# Mutating a minibinder against a DUF2795 domain-containing protein

The target, an Actinomycetes DUF2795 domain-containing protein or possibly one domain of it: MLDVVDEQTNHPVTRLEILDAVDKAFEAPPTATSDILVTAEDSGARTALLEVLHRLPEKRFGSVRELWEHLPDVPVEA

The starting binder, 84 residues long: SSAREVVVAWLRRRGKSEELVRAVSRILKEAEKYEDAYIVSYYADLAIDAIREMSGDEGVARRVKQSLDVKYYDLFRRAAEAAQ

Folding the sequences together gives this model.
Amino acid sequence: MLDVVDEQTNHPVTRLEILDAVDKAFEAPPTATSDILVTAEDSGARTALLEVLHRLPEKRFGSVRELWEHLPDVPVEA
Amino acid sequence: SSAREVVVAWLRRRGKSEELVRAVSRILKEAEKYEDAYIVSYYADLAIDAIREMSGDEGVARRVKQSLDVKYYDLFRRAAEAAQ
Repeated sequence: MLDVVDEQTNHPVTRLEILDAVDKAFEAPPTATSDILVTAEDSGARTALLEVLHRLPEKRFGSVRELWEHLPDVPVEA
Repeated sequence: SSAREVVVAWLRRRGKSEELVRAVSRILKEAEKYEDAYIVSYYADLAIDAIREMSGDEGVARRVKQSLDVKYYDLFRRAAEAAQ
């Protein structure tokens, strides 16, 4: 049985990708975590992105900038 | 990708005029000459003002501001920590 090294790189979830999915949720802050998730779902965000957003604590956010301290491992770009 | 490249690509993807794209690109290119958070922030604000004035689209301005905040995150955070 040959172990194949996966040379295809899955696109990690990135902060720029998150912005595209959630920016509308921040039209009228503060924004609750549930509203961020609904907005991302409505924008058609892929499952991996929604899973990342589920790591956010339940709170009200004053801006999208506040998300990053809870997602320090999410890179800016692929 | 630089902040300028990310923003230019995004504006083009949203179908914004090349006049707007060039104006924003020129402003953000000027910011590249500096490593000072306050100076870079000044040029970021100028780019946002240009978007607002030329497009009239606050949603576009907000989204570009978010991109700049992401790209300049470490610079702005270090400056804020140094001030306190």

The site is mostly helical. The target presents a nonpolar patch of Leu16, Leu19, Val64, Trp68 and Val76, along with the acidic Asp20, Asp23, Glu27 and Glu77 and the basic Arg15 and Arg65. The binder's fourth helix lays Gln66, Val70 and Tyr73 on the patch, while its Arg62, Arg63, Asp69 and Lys71 form salt bridges.

All structures and effects here come from computed predictions of the interface, not from measurements.

## 1. A47I, Q66M, F76Y

This mutant gives a predicted gain and becomes the best design so far. Binder Met66 keeps the glutamine's contacts with target Leu19 and Val64 and adds Asp23, whose salt bridge passes from binder Arg62 to Arg63. Positions 47 and 76 make no lasting contact. Methionine plausibly suits the nonpolar patch better than an amide, though its effect is not isolated.

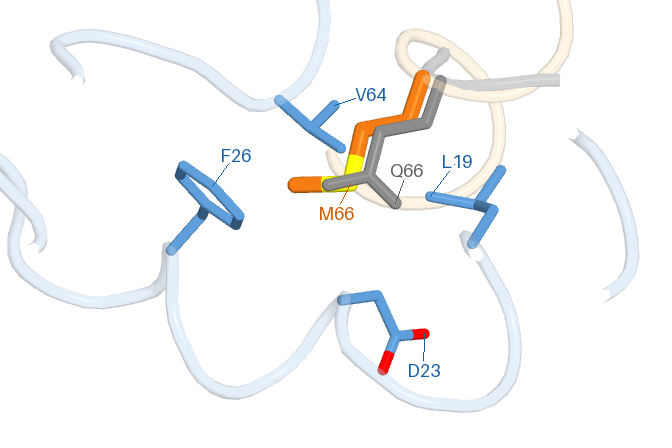
Q66M beside target Leu19, Asp23, Phe26 and Val64, with the old side chain gray, the new one orange and target residues blue. These views use one predicted model apiece and draw its polar contacts as dashes; the text follows the consensus of the predictions, so the two can differ.

## 2. S1H, M66L, K71V

Predicted affinity decreases sharply. Leu66 holds target Leu19 but gives up Asp23 and Val64, while Val71 loses the salt bridge to target Glu77 and only grazes Val76. His1 adds contacts with Glu77, apparently too little to compensate.

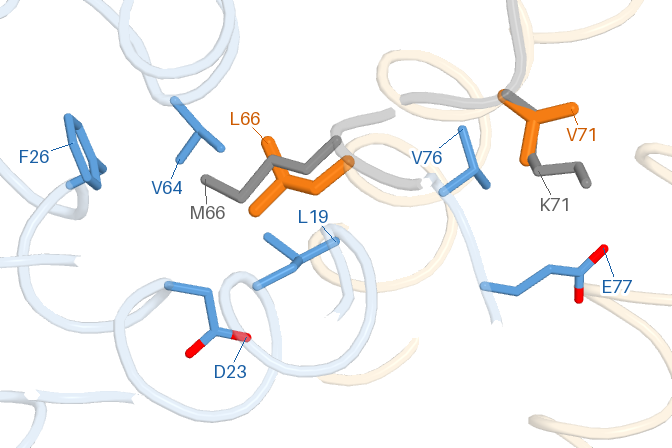
M66L and K71V with target Leu19, Asp23, Val64, Val76 and Glu77.

## 3. W10K, S67G

The result is a large predicted loss, and the binder cannot be placed reliably. Binder Trp10 and Ser67 only brush target Asp20 and Leu19, respectively, so contacts explain little. Losing a bulky aromatic or putting glycine in a helix may destabilize the binder itself.

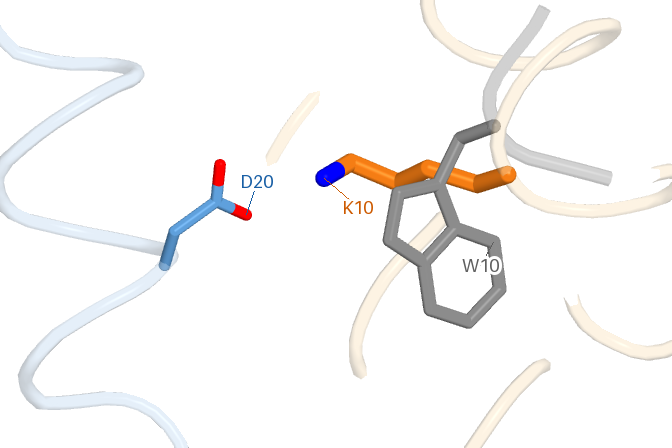
W10K near target Asp20, with the mutant overlaid on the earlier pose.

## 4. E35D, K71F

The pair outperforms the best design so far in silico, and both mutations carry forward. Phe71 gives up the lysine's salt bridge to target Glu77, keeps Val76 and reaches Leu16. Binder position 35 has no stable target contact, so the added nonpolar packing is the likelier cause.

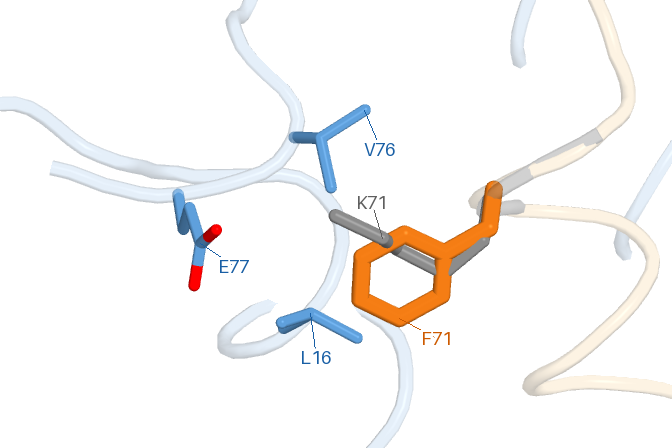
K71F among target Leu16, Val76 and Glu77.

## 5. M66R

This mutant is expected to be a much weaker binder. Met66 rests against target Leu19, Asp23 and Val64, whereas arginine leaves no dependable binding mode. Burying a charge among nonpolar side chains probably costs more than the nearby aspartate could repay.

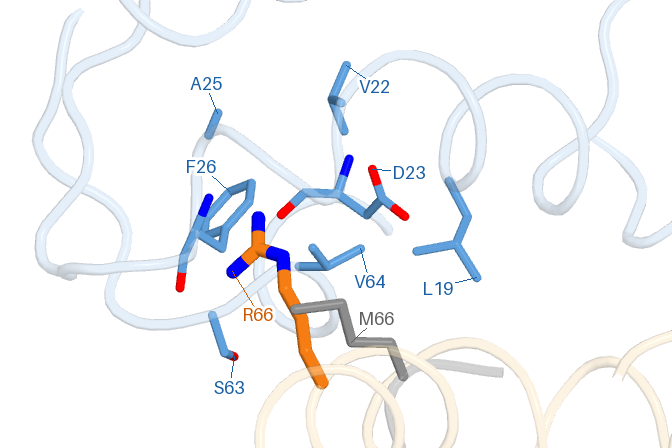
M66R superimposed on the earlier pose, near target Leu19, Asp23, Phe26 and Val64.

## 6. R62P, D69T, F71Y

A large predicted loss follows, leaving the binder's placement uncertain. Threonine cannot reproduce Asp69's salt bridge to target Arg65, and tyrosine adds a hydroxyl to the ring that meets target Leu16 and Val76. Arg62 hardly engages the target, but proline there could distort the helix.

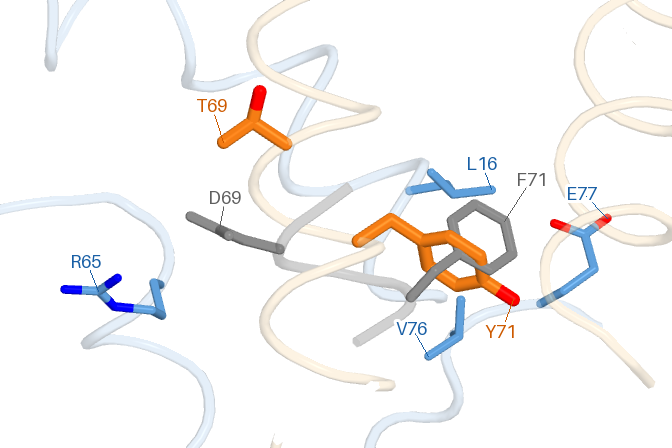
F71Y and D69T with target Leu16, Arg65, Val76 and Glu77.

## 7. M66Q, F71K, Y76F

Restoring these three starting residues lowers predicted affinity steeply. Gln66 retains only target Leu19, Lys71 loses Leu16 and just skims Val76, and Phe76 lacks the contact that binder Tyr76 by now makes with target Arg65. Packing thins at all three positions.

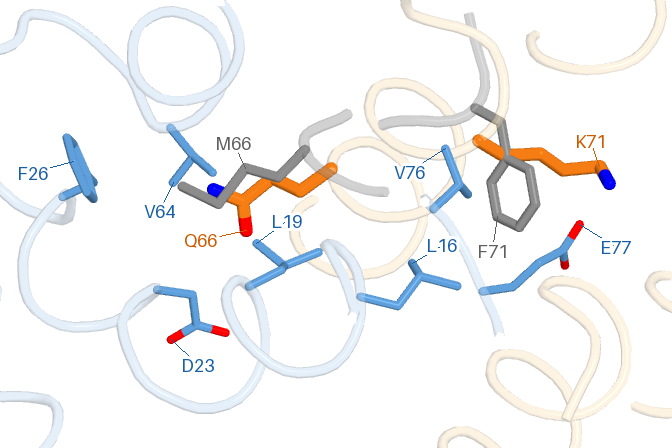
M66Q and F71K with target Leu16, Leu19, Asp23, Val64 and Val76.

## 8. G59E

The mutant underperforms in silico. Binder Gly59 has no regular partner, but glutamate puts a negative charge near target Glu27. Repulsion is the natural reading, and suggests that charge matters even at the rim.

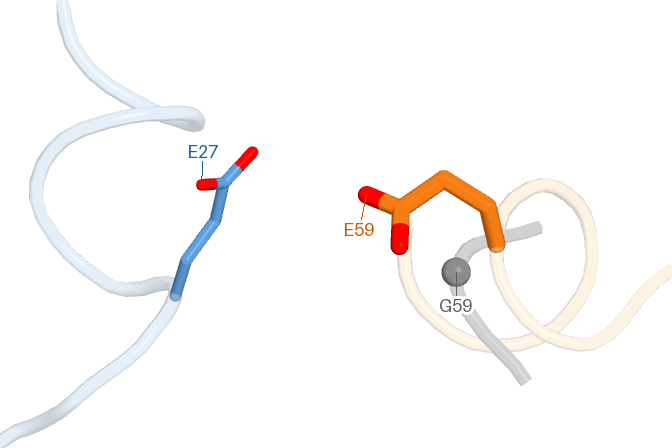
G59E next to target Glu27.

## 9. S1Y, S67V, F71G

Predicted affinity falls a long way, and no convincing complex emerges. Glycine removes the ring that covers target Leu16 and Val76, and both glycine and valine are poor helix formers. Tyrosine might also disturb Ser1's backbone hydrogen bond to target Glu77.

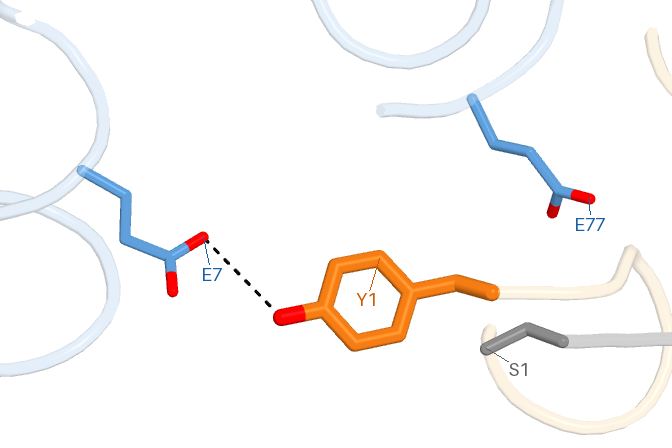
S1Y with target Glu7 and Glu77.

## 10. S1N, D69E

These mutations bring a predicted loss. Asn1 preserves the backbone hydrogen bond to target Glu77, but Glu69 makes only glancing contact with target Arg65, where aspartate forms a salt bridge. The charge is unchanged, so side-chain length seems to matter.

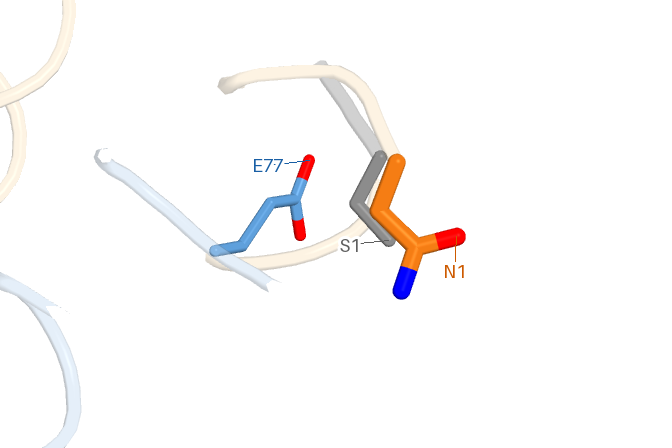
S1N beside target Glu77.

## 11. R62Q, R63L, V70M

This combination underperforms badly in silico, with no trustworthy pose. Leucine cannot form Arg63's salt bridges to target Asp20 and Asp23, and R62Q removes another positive charge near that acidic stretch. Methionine may also crowd Val70's place among target Leu16, Trp68 and Val76.

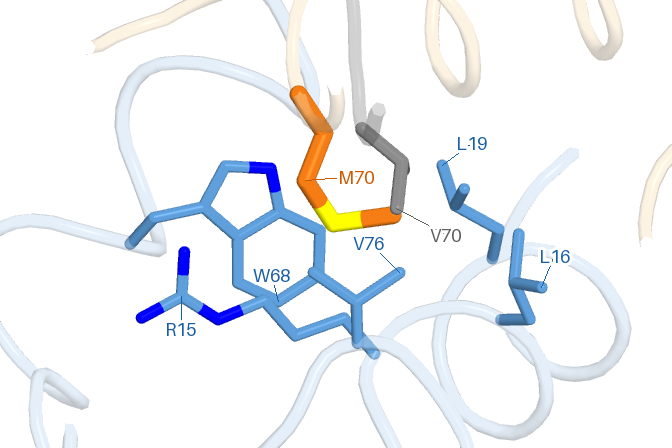
V70M with target Arg15, Leu16, Leu19, Trp68 and Val76.

## 12. R63E, V70A, F71S

A far weaker binder is expected, and its position is unresolved. Glu63 would face target Asp20 and Asp23 with a like charge, while Ala70 and Ser71 would strip away much of the packing against target Leu16, Trp68 and Val76.

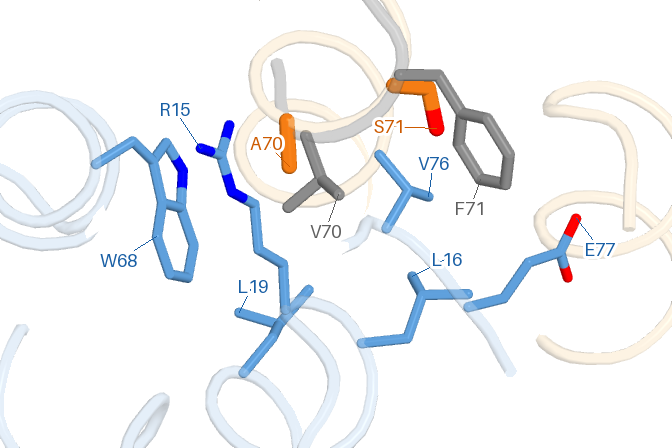
V70A and F71S overlaid on the earlier pose, near target Leu16, Trp68 and Val76.

## 13. K65I, F71Y, Y73K

The predicted loss is large. Ile65 removes a like charge near target Arg65, but Tyr71 loses target Leu16, and Lys73 keeps target Trp68 while losing Arg65. Poorer aromatic packing probably outweighs any electrostatic relief.

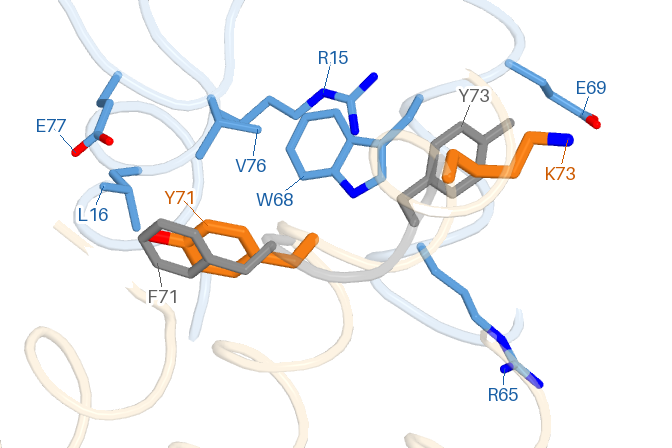
F71Y and Y73K with target Leu16, Arg65, Trp68 and Val76.

## 14. R63N, M66L

Predicted affinity decreases greatly, and the docking becomes unreliable. Neutral asparagine cannot replace Arg63's salt bridges to target Asp20 and Asp23. Branched leucine may also lack Met66's reach, as it does in mutant 2.

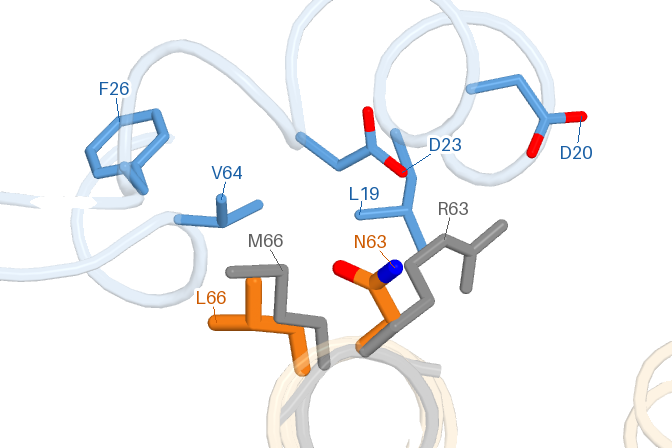
M66L and R63N laid onto the earlier pose, near target Leu19, Asp20, Asp23 and Val64.

## 15. R63W, V70L

In silico, this mutant falls far behind the best design so far. Trp63 lies against target Leu16, Leu19 and Asp20 and hydrogen-bonds to Asp20, but the arginine's salt bridges are gone. Leu70 keeps the valine's partners and adds target Arg15. Extra bulk seems a poor substitute for charge pairing, though either mutation could be responsible.

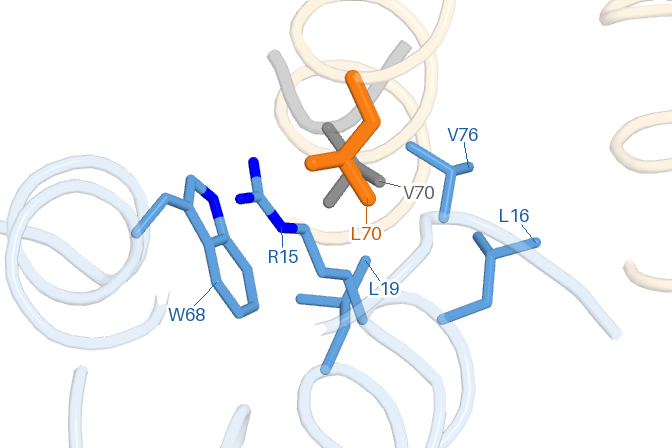
V70L among target Arg15, Leu16, Leu19, Trp68 and Val76.

## 16. M66Q, F71K

The double reversion gives a large predicted loss. Gln66 drops target Asp23, and Lys71 trades packing on target Leu16 and Val76 for the Glu77 salt bridge. Because binder Asp35, Ile47 and Tyr76 remain, this supports Met66 and Phe71 as a pair, without separating their contributions.

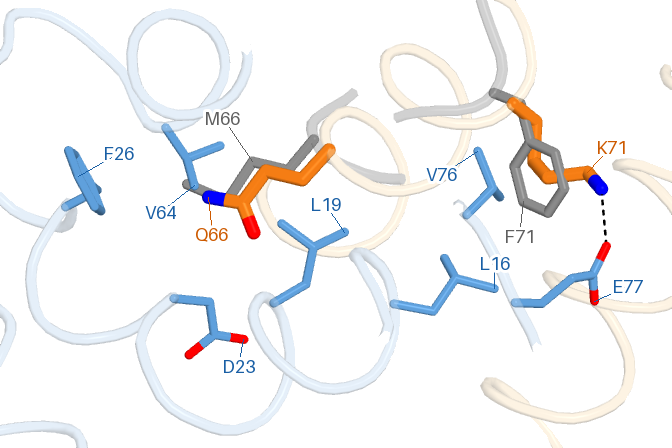
M66Q and F71K beside target Leu16, Leu19, Asp23, Val64, Val76 and Glu77.

## 17. D69T

This mutation alone cuts predicted affinity severely and leaves no reliable pose. Losing the salt bridge to target Arg65 is the likely reason, consistent with mutant 10. D69T could therefore be enough to explain mutant 6.

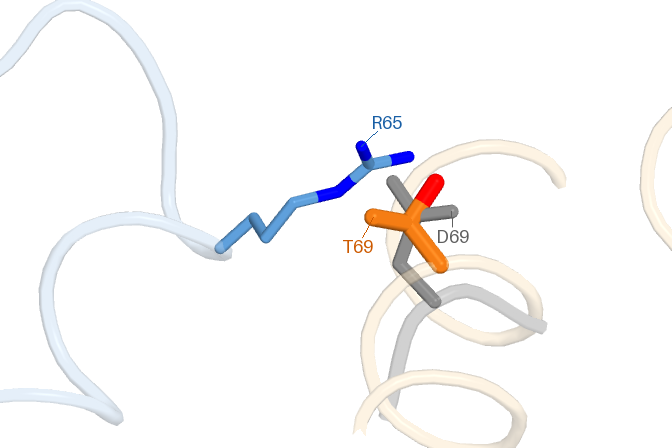
D69T superimposed on the earlier pose, beside target Arg65.

## 18. S67Y

Predicted affinity increases, and the mutation is kept. Where serine scarcely reaches target Leu19, Tyr67 packs against both Leu16 and Leu19, and binder Arg62 gains a salt bridge and a hydrogen bond to target Asp23. Binder Val6 and Val70 lose Leu16, and Tyr73 loses target Arg65, but the ring appears to fill enough unused space to repay this.

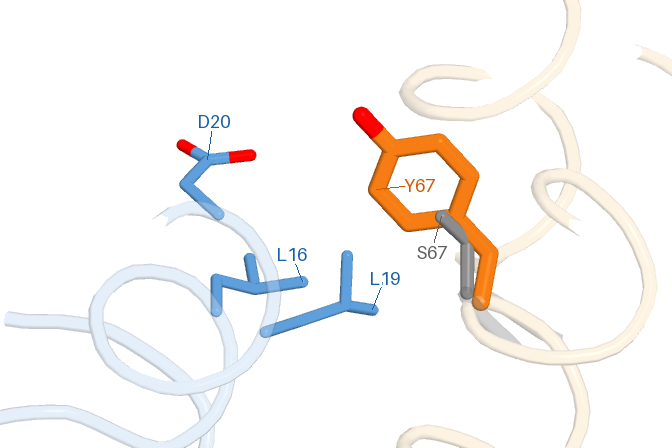
S67Y with target Leu16, Leu19 and Asp20.

## The final design and what the target wants

Mutant 18 is the overall best. It carries E35D, A47I, Q66M, S67Y, K71F and F76Y, has a confidently predicted interface, and is expected to be a much stronger binder than the starting design.

Its sequence: SSAREVVVAWLRRRGKSEELVRAVSRILKEAEKYDDAYIVSYYADLIIDAIREMSGDEGVARRVKMYLDVFYYDLYRRAAEAAQ

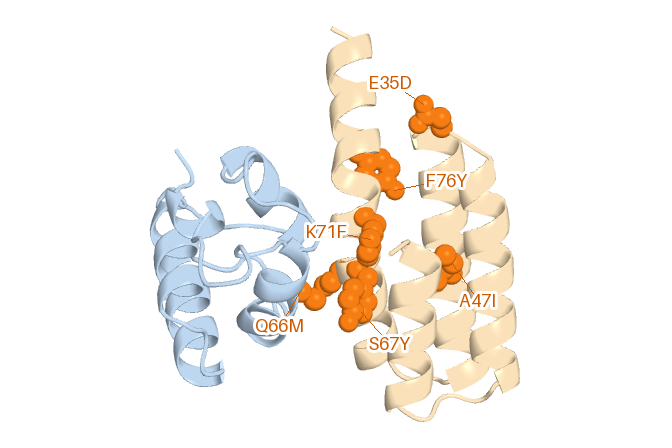
The final complex, with the target pale blue, the binder pale orange and side chains that differ from the start as orange spheres.

The predictions favor a binder helix with a broad nonpolar face. Flexible Met66 spans target Leu19, Phe26 and Val64, Tyr67 covers Leu16 and Leu19, and Phe71 joins Leu16 to Val76. Binder Val70 and Tyr73 both meet target Trp68, although neither is tested alone.

Around that face they favor matched charges: arginine at binder position 63 for target Asp20 and Asp23, supported by Arg62, and a short aspartate at 69 for target Arg65. Single mutations argue against arginine at 66, threonine at 69 and glutamate at 59. Less directly, the combined mutants argue against replacing Arg63 or Val70, putting leucine or glutamine at 66, or making position 71 smaller or more polar.